Minibinder mutants against FAD assembly factor SdhE from Alphaproteobacteria

Target sequence: MYIINNIGFFMKNEFQNKLIYRSWHRGTKELDLILGNFIENNISSMKEEEIKLYEELLASEDPEIYNWIVKLENSPNKSLDILIKKIRSYLQSNNIDVLN

Starting binder: SELREILEEFKRILEEAERGGVSPELAREFIRLAERFFDVVGAPEENKRIIGLHETYFVEEGDSELFEKIVRALIETAEQLL

The two are predicted to dock like this:
């Protein structure tokens, strides 16, 4: 079933590419660096539940996302907080400094 | 055949999107048709989950470029199976 497997892979790849694009194009340099670096290097190891949580994060307003990740403010729910901690851990481990 | 009917519907959807972009109604119609296509050809359940993941981009964002790309890929796939 090469044909059927190929279309599945293609659709998945296009979904991931769009998610990566959205992450790099938030509108501030800080959020672009935070989200873009995280998703590009982590999306291949994320389960579907984590990807859905990441999409919920991206649906939030930029100031809220910044406050949760950089300012350590609580997000709306505990599942999202777990993802935010993973993002923060990634940033710290890879020396991705958020200036200002 | 059912596969040939589905292929003709994919082509109609593509033409409509090319003329006027993707609407929420057209996007939902496509997703349902794609799910039916995967059932007819015996595709894994994962294919239906993956097309469902695109719903936000098609419906809420109205990403016509991505929509047309995915529709064209399904047309090509259906043509190869016929």
């Amino acid at each position: 079933m090469y044909i059927i497997n190929n279309i599945g892979f293609f659709m998945k790849n296009e979904f991931q590419n769009k998610l990566i694009y959205r992450s790099w194009h938030r509108g501030t340099k800080e959020l672009d660096l935070i989200l873009g670096n995280f998703i590009e290097n982590n999306i291949s190891s994320m389960k579907e539940e984590e990807i859905k949580l990441y999409e919920e994060l991206l649906a939030s307003e930029d100031p809220e996302i910044y406050n949760w990740i950089v300012k350590l403010e609580n997000s709306p729910n505990k599942s999202l907080d777990i993802l935010i901690k993973k993002i923060r851990s990634y940033l710290q481990s890879n020396n991705i400094d958020v200036l200002n | 055949s059912e596969l040939r009917e589905i292929l003709e519907e994919f082509k109609r959807i593509l033409e409509e999107a090319e003329r006027g972009g993707v609407s929420p109604e057209l996007a939902r119609e496509f997703i349902r048709l794609a799910e039916r296509f995967f059932d007819v050809v015996g595709a894994p359940e994962e294919n239906k989950r993956i097309i469902g993941l695109h719903e936000t981009y098609f419906v809420e964002e109205g990403d016509s470029e991505l929509f047309e790309k995915i529709v064209r890929a399904l047309i090509e796939t259906a043509e190869q199976l016929l």

All structures and binding outcomes here are computed, and none has been checked by experiment.

The first mutant carries Arg19Lys in the binder's helix 1 and Glu61Gly in helix 3. The way I see it, the pair is a non-event for predicted binding, and the start remains the running best. Position 19 has no steady contact with the target as either residue. Glycine gives up Glu61's salt bridges to the target's Lys18 and Arg22, which suggests they are dispensable, although new contacts with the target's Phe15 may compensate.

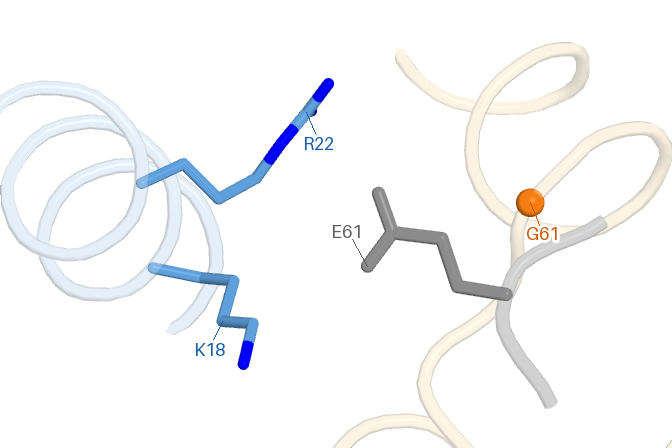
Glu61Gly beside the target's Lys18 and Arg22, with the old side chain in gray, the new in orange and target residues in blue. Each close-up shows one of several predicted models, with close polar atoms joined by dashes; a bond that most other predictions lack is treated as absent in the text.

Predicted affinity after Thr56Ile and Glu61Leu, both in helix 3: improved. Thr56 had no steady partner, whereas isoleucine rests against the target's Glu55. Leu61 trades the salt bridges for packing against the target's Arg22. Charged side chains have nonpolar stems, and covering these may be what helps, though neither mutation can take the credit alone. Both enter the running best.

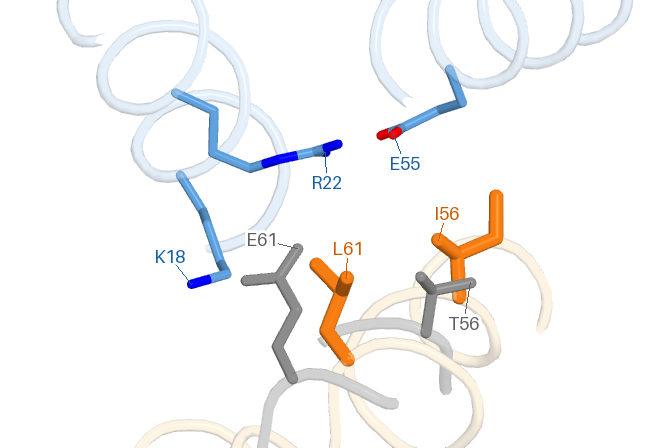
Glu61Leu and Thr56Ile with the target's Lys18, Arg22 and Glu55.

The helix 3 pair Ile50Leu and Tyr57Ile is worth a look, because it improves modelled binding. Leu50 keeps the contacts with the target's Met11 and Lys12 and adds Gly8. Ile57 stays against the target's Phe15 and Lys18 and hydrogen-bonds to Glu55 through its backbone, but gives up tyrosine's hydrogen bonds to Arg22 and the Leu19 backbone. The binder's Leu61 now also reaches the target's Leu58 and Ala59. I infer that a better nonpolar fit outweighs the lost bonds. Both mutations are carried forward.

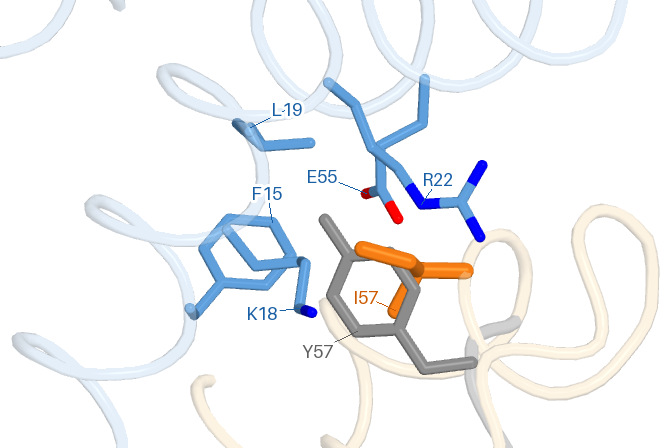
Tyr57Ile among the target's Phe15, Lys18, Leu19, Arg22 and Glu55.

The way I see it, Arg49Lys with Leu53Asn, also in helix 3, is a loss for predicted binding. Lysine does not hold arginine's contact with the target's Glu48. Leu53 lay against the target's Phe15, Glu48 and Lys52, while polar asparagine leaves Phe15 and only grazes Glu48, Lys52 and Glu55. Shorter reach at 49 or lost nonpolar cover at 53 could be responsible, and neither mutation is kept.

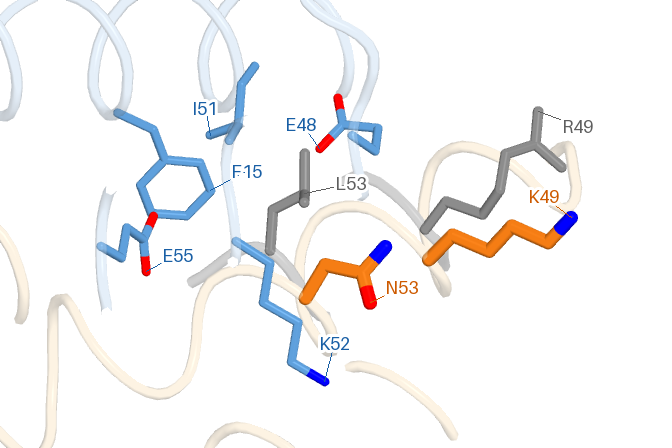
Leu53Asn and Arg49Lys with the target's Phe15, Glu48, Ile51, Lys52 and Glu55.

Expected affinity after Lys69Ser and Ile70Trp in helix 4: sharply reduced. Lys69 formed a salt bridge with the target's Glu14, and Ile70 sat against its Phe10 and Met11. The mutant cannot be placed reliably on the target, so there are no new contacts to read. Serine lacks the charge and tryptophan may be too bulky, but both reasons are guesses. The running best stands.

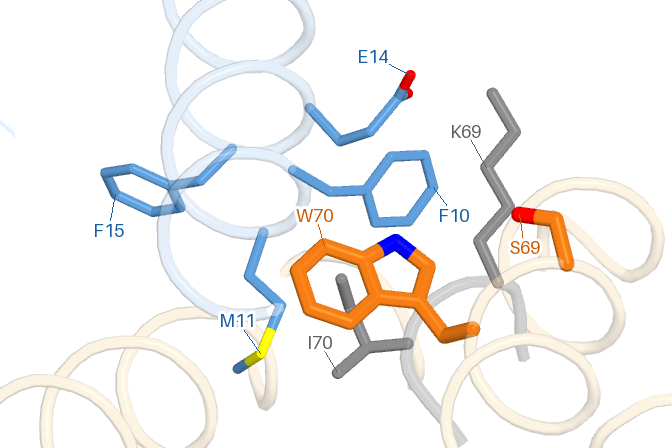
Ile70Trp and Lys69Ser with the target's Phe10, Met11, Glu14 and Phe15.

Glu18Lys in helix 1 with Leu53Met in helix 3 is worth a look, because it doesn't appreciably move predicted binding. The binder's position 18 stays out of steady contact despite the charge reversal. Met53 keeps the target's Phe15 and Glu48 and exchanges Lys52 for Ile51. Set beside the asparagine mutant, this suggests that a sizeable nonpolar side chain suits position 53. Neither mutation is adopted.

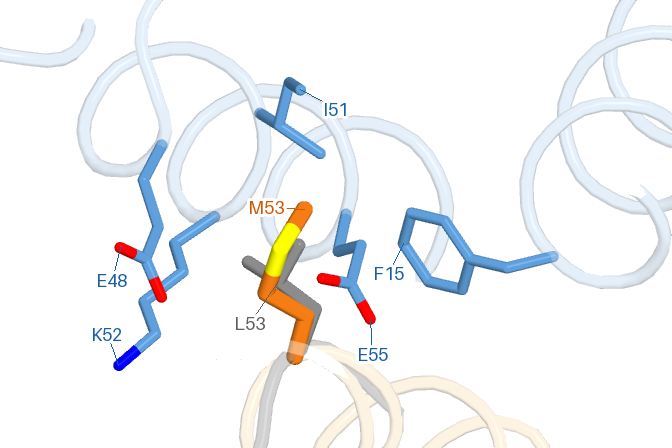
Leu53Met with the target's Phe15, Glu48, Ile51, Lys52 and Glu55.

The way I see it, His54Ile in helix 3 with Ile70Phe in helix 4 is a large loss for computed binding. Ile54 keeps histidine's contact with the target's Phe15 but loses Met11. Phe70 retains the target's Phe10 and Met11 and adds Glu14, while the binder's Leu50 leaves the target's Gly8 and Ile57 loses its backbone hydrogen bond. The ring may be wedging helix 3 out of position, though His54Ile could equally be responsible. Both are dropped.

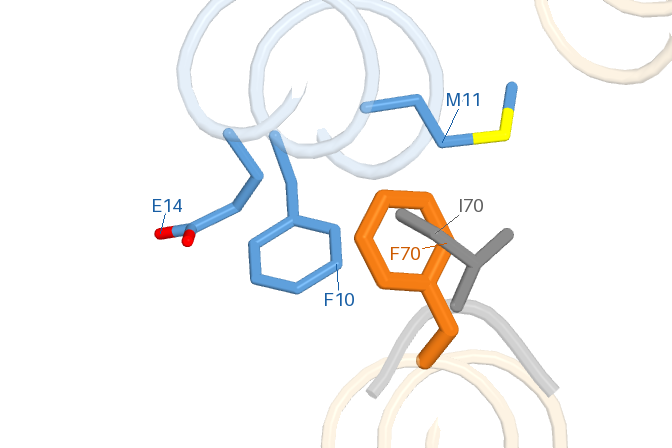
Ile70Phe with the target's Phe10, Met11 and Glu14.

Predicted affinity after Asn47Met and Glu60Arg, toward opposite ends of helix 3: improved. Asn47 touched the target's Met11, whereas methionine lies across Ile4, Ile7 and Gly8, a nonpolar patch that should suit a flexible hydrophobic side chain. Glu60 only brushed the target's Ala59, and Arg60 is similarly slight against Glu56 and Ala59. The contacts point to Met47, but a positive charge near the target's glutamates may also help. Both join the running best.

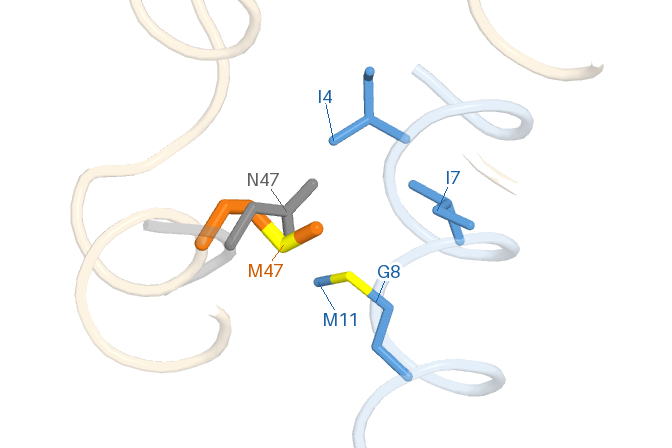
Asn47Met with the target's Ile4, Ile7, Gly8 and Met11.

Ala43Gly, in the loop before helix 3, with Arg49Phe is worth a look, because it severely impairs modelled binding. Position 43 skims the target's Ile4 either way. Phe49 rests against the target's Glu48 and Lys52 but cannot form the salt bridge that Arg49 makes with Glu48 in the running best. That loss is a plausible cause, as is a looser loop with glycine. The mutant is set aside.

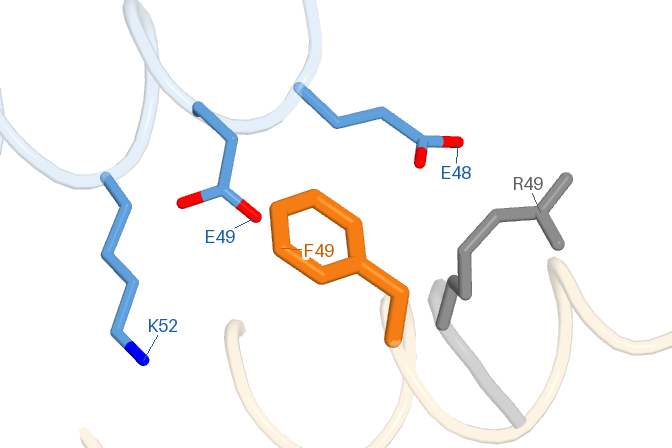
Arg49Phe with the target's Glu48, Glu49 and Lys52.

The way I see it, Leu50Ile with Ile57Tyr, restoring both starting residues, is a large loss for predicted binding. Ile50 meets the same target residues as leucine: Gly8, Met11 and Lys12. Tyr57 regains the target's Arg22 and a hydrogen bond to the Leu19 backbone, but the binder's Leu53, Ile56 and Leu61 lose the target's Lys52, Glu56 and Ala59, respectively. Helix 3 seems to seat less well along that stretch, so Leu50 and Ile57 stay.

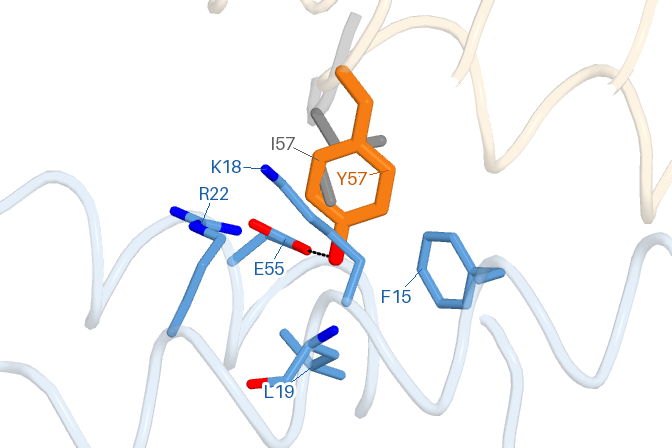
Ile57Tyr among the target's Phe15, Lys18, Leu19, Arg22 and Glu55.

Expected affinity after Arg49Tyr and Arg60His in helix 3: greatly reduced. Tyr49 still touches the target's Glu48, without the salt bridge, and His60 keeps only a glancing contact with its Ala59. The binder's Leu53 also leaves the target's Glu48 and Lys52. Lysine, phenylalanine and tyrosine at 49 all appear in weaker mutants, which suggests that arginine's reach and charge both matter, though each came with a second mutation. Both arginines remain.

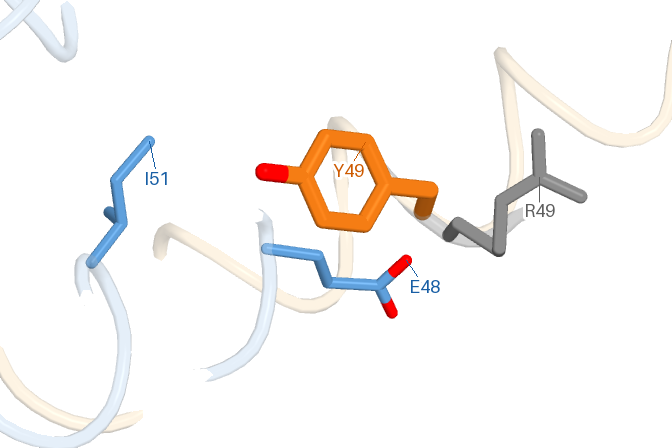
Arg49Tyr with the target's Glu48 and Ile51.

Leu50Gln with Asp63Gln, the latter in the loop after helix 3, is worth a look, because it strongly impairs predicted binding. Gln50 keeps the target's Lys12 but leaves Gly8 and Met11. Asp63 formed salt bridges with the target's Lys18 and Arg22, while neutral glutamine touches and hydrogen-bonds to Lys18 alone. The binder's Glu65 loses its bridge to Lys18 as well. Lost packing and lost charge pairing may both contribute, and the running best is unchanged.

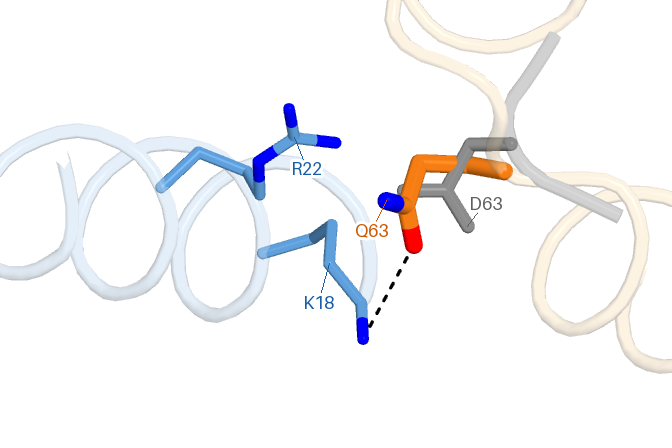
Asp63Gln with the target's Lys18 and Arg22.

The way I see it, Ile57Thr with Ile70Gln, in helices 3 and 4, is a heavy loss for computed binding. Threonine adds a hydrogen bond to the target's Glu55 but no longer lies against Phe15 and Lys18. Glutamine touches the target's Met11 and hydrogen-bonds to its backbone, but leaves Phe10. The new polar bonds apparently do not repay the nonpolar contact given up, and both isoleucines stay.

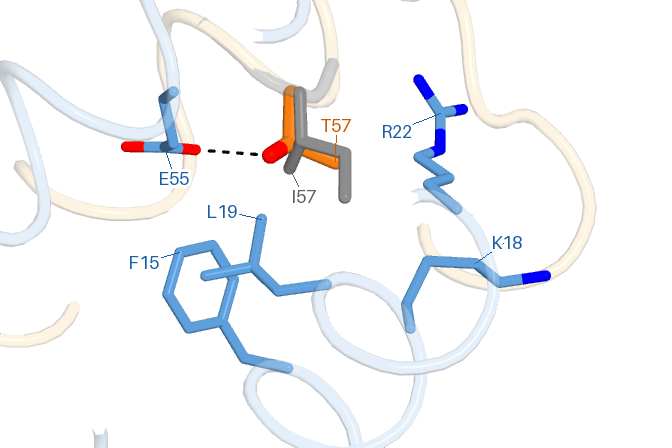
Ile57Thr among the target's Phe15, Lys18, Leu19, Arg22 and Glu55.

Predicted affinity after Ile57Ser in helix 3 and Ala73His in helix 4: much reduced. Serine loses the target's Phe15 and only grazes Lys18 and Glu55. His73 keeps alanine's contact with the target's Phe10 and adds Ile7. As with threonine, a small polar residue at 57 probably leaves too much uncovered, although the larger histidine may also disturb the fit. Neither mutation goes forward.

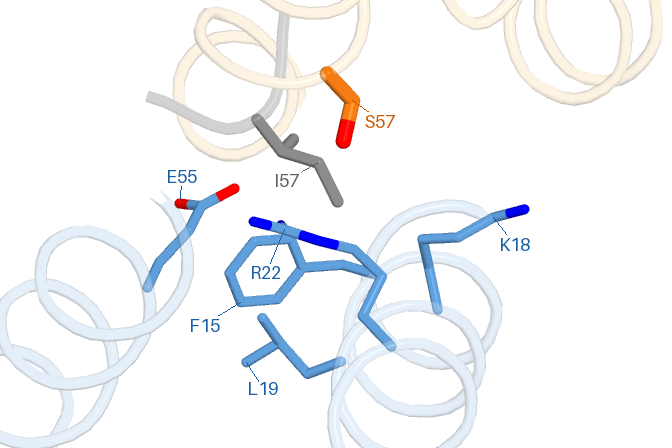
Ile57Ser among the target's Phe15, Lys18, Leu19, Arg22 and Glu55.

Phe38Met in helix 2 with Ile56Val in helix 3 is worth a look, because it leaves modelled binding about where it was. Met38 only brushes the target's Met11, which phenylalanine lay against, and Val56 holds the target's Glu55 but not Glu56. Small nonpolar trims seem tolerable here, perhaps offset by new contacts such as the binder's Leu66 with the target's Phe15. The running best stays.

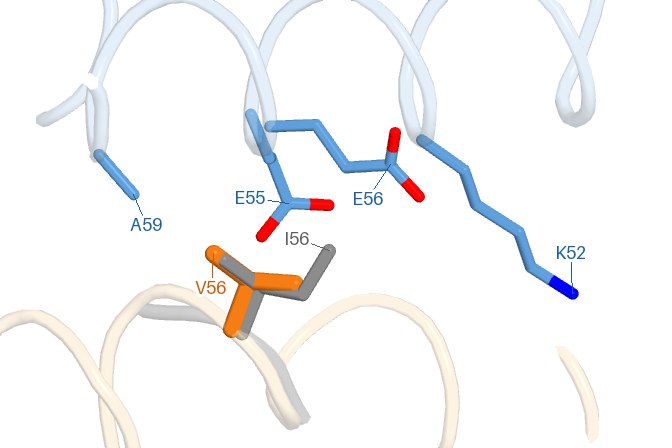
Ile56Val with the target's Lys52, Glu55, Glu56 and Ala59.

The way I see it, Leu50Arg with Ile70Ser, in helices 3 and 4, is a major loss for predicted binding. Both original residues bear on the target's Met11, and without them no trustworthy bound arrangement emerges. I can only infer that arginine is unwelcome beside the target's Lys12 and that serine is too small to cover its Phe10 and Met11. Both are discarded.

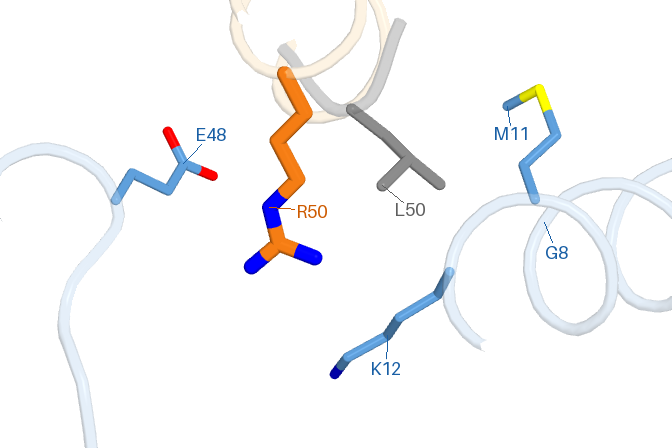
Leu50Arg, laid onto the earlier design's pose, with the target's Gly8, Met11, Lys12 and Glu48.

Expected affinity after Leu50Ile and Ile56His in helix 3: sharply reduced. Ile50 again keeps the target's Gly8, Met11 and Lys12, so its partners do not explain the drop. His56 only skims the target's Arg22 and Glu55, where isoleucine rested on Glu55 and Glu56, and the binder's Ile57 loses its backbone hydrogen bond. Both returns to Ile50 fare badly, hinting that leucine's shape matters, but neither isolates it. The mutant is not kept.

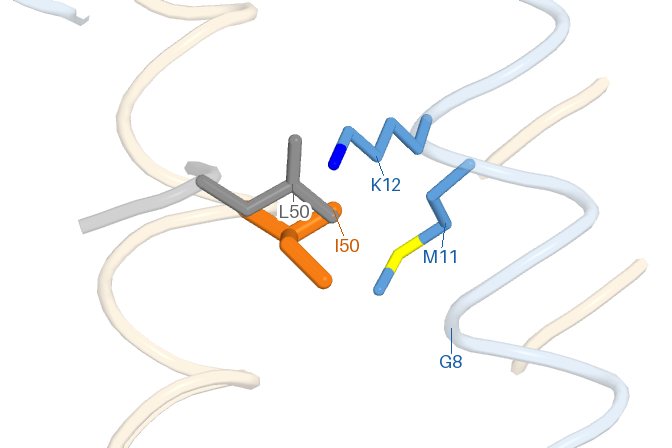
Leu50Ile with the target's Gly8, Met11 and Lys12.

Val41Ser in helix 2 with Glu65Tyr in helix 4 is worth a look, because it greatly impairs predicted binding. Val41 only grazed the target's Ile4, and serine does little more with Met1 and Ile4. Tyr65 has no steady partner, giving up glutamate's salt bridge to the target's Lys18, and the binder's Ile57 again loses its backbone hydrogen bond. These losses may contribute, but do not fully explain so large a drop. Both mutations are left behind.

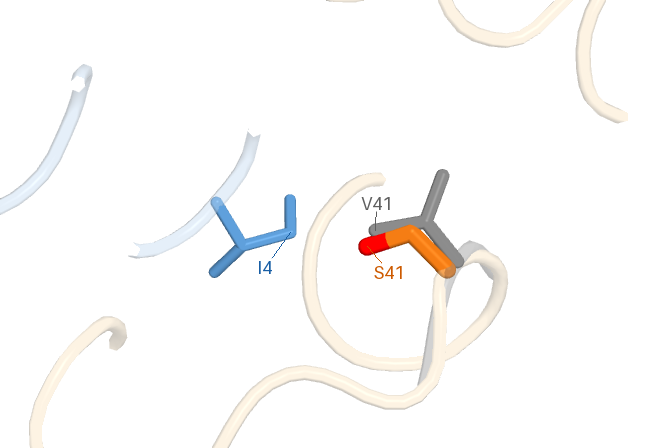
Val41Ser with the target's Ile4.

The best design overall carries Asn47Met, Ile50Leu, Thr56Ile, Tyr57Ile, Glu60Arg and Glu61Leu, all in helix 3. It is predicted to bind far better than the start, with a confidently modelled interface.

Final binder: SELREILEEFKRILEEAERGGVSPELAREFIRLAERFFDVVGAPEEMKRLIGLHEIIFVRLGDSELFEKIVRALIETAEQLL

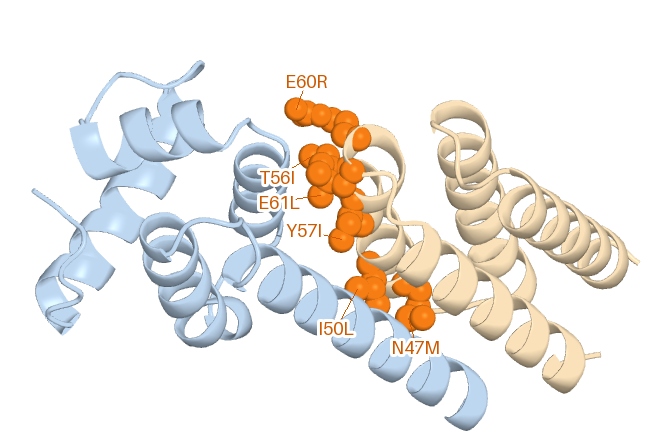
The whole final complex, with the target pale blue, the binder pale orange and side chains that differ from the start as orange spheres.

Against this target, the predictions favor nonpolar cover from helices 3 and 4, bordered by matching charges. Since the mutations came in pairs, each single-position preference is an inference. The favored core has binder Met47 over the target's Ile4, Ile7 and Gly8, Leu50 over Gly8, Met11 and Lys12, and Ile70 against Phe10 and Met11. Around the target's Phe15, the predictions favor leucine or methionine at binder position 53, histidine at 54 and isoleucine at 57. Isoleucine or valine at 56 and leucine at 61 extend the cover to the target's Glu55 and Arg22.

The favored charges are binder Arg49 opposite the target's Glu48, Asp63 opposite Lys18 and Arg22, Glu65 opposite Lys18, and Lys69 opposite Glu14. Position 61 can do without its charge. The predictions argue against polar side chains at 50, 53, 57 and 70, aromatic rings at 49, 57 and 70, histidine at 56, a return to isoleucine at 50, and trading nonpolar fit for an extra hydrogen bond.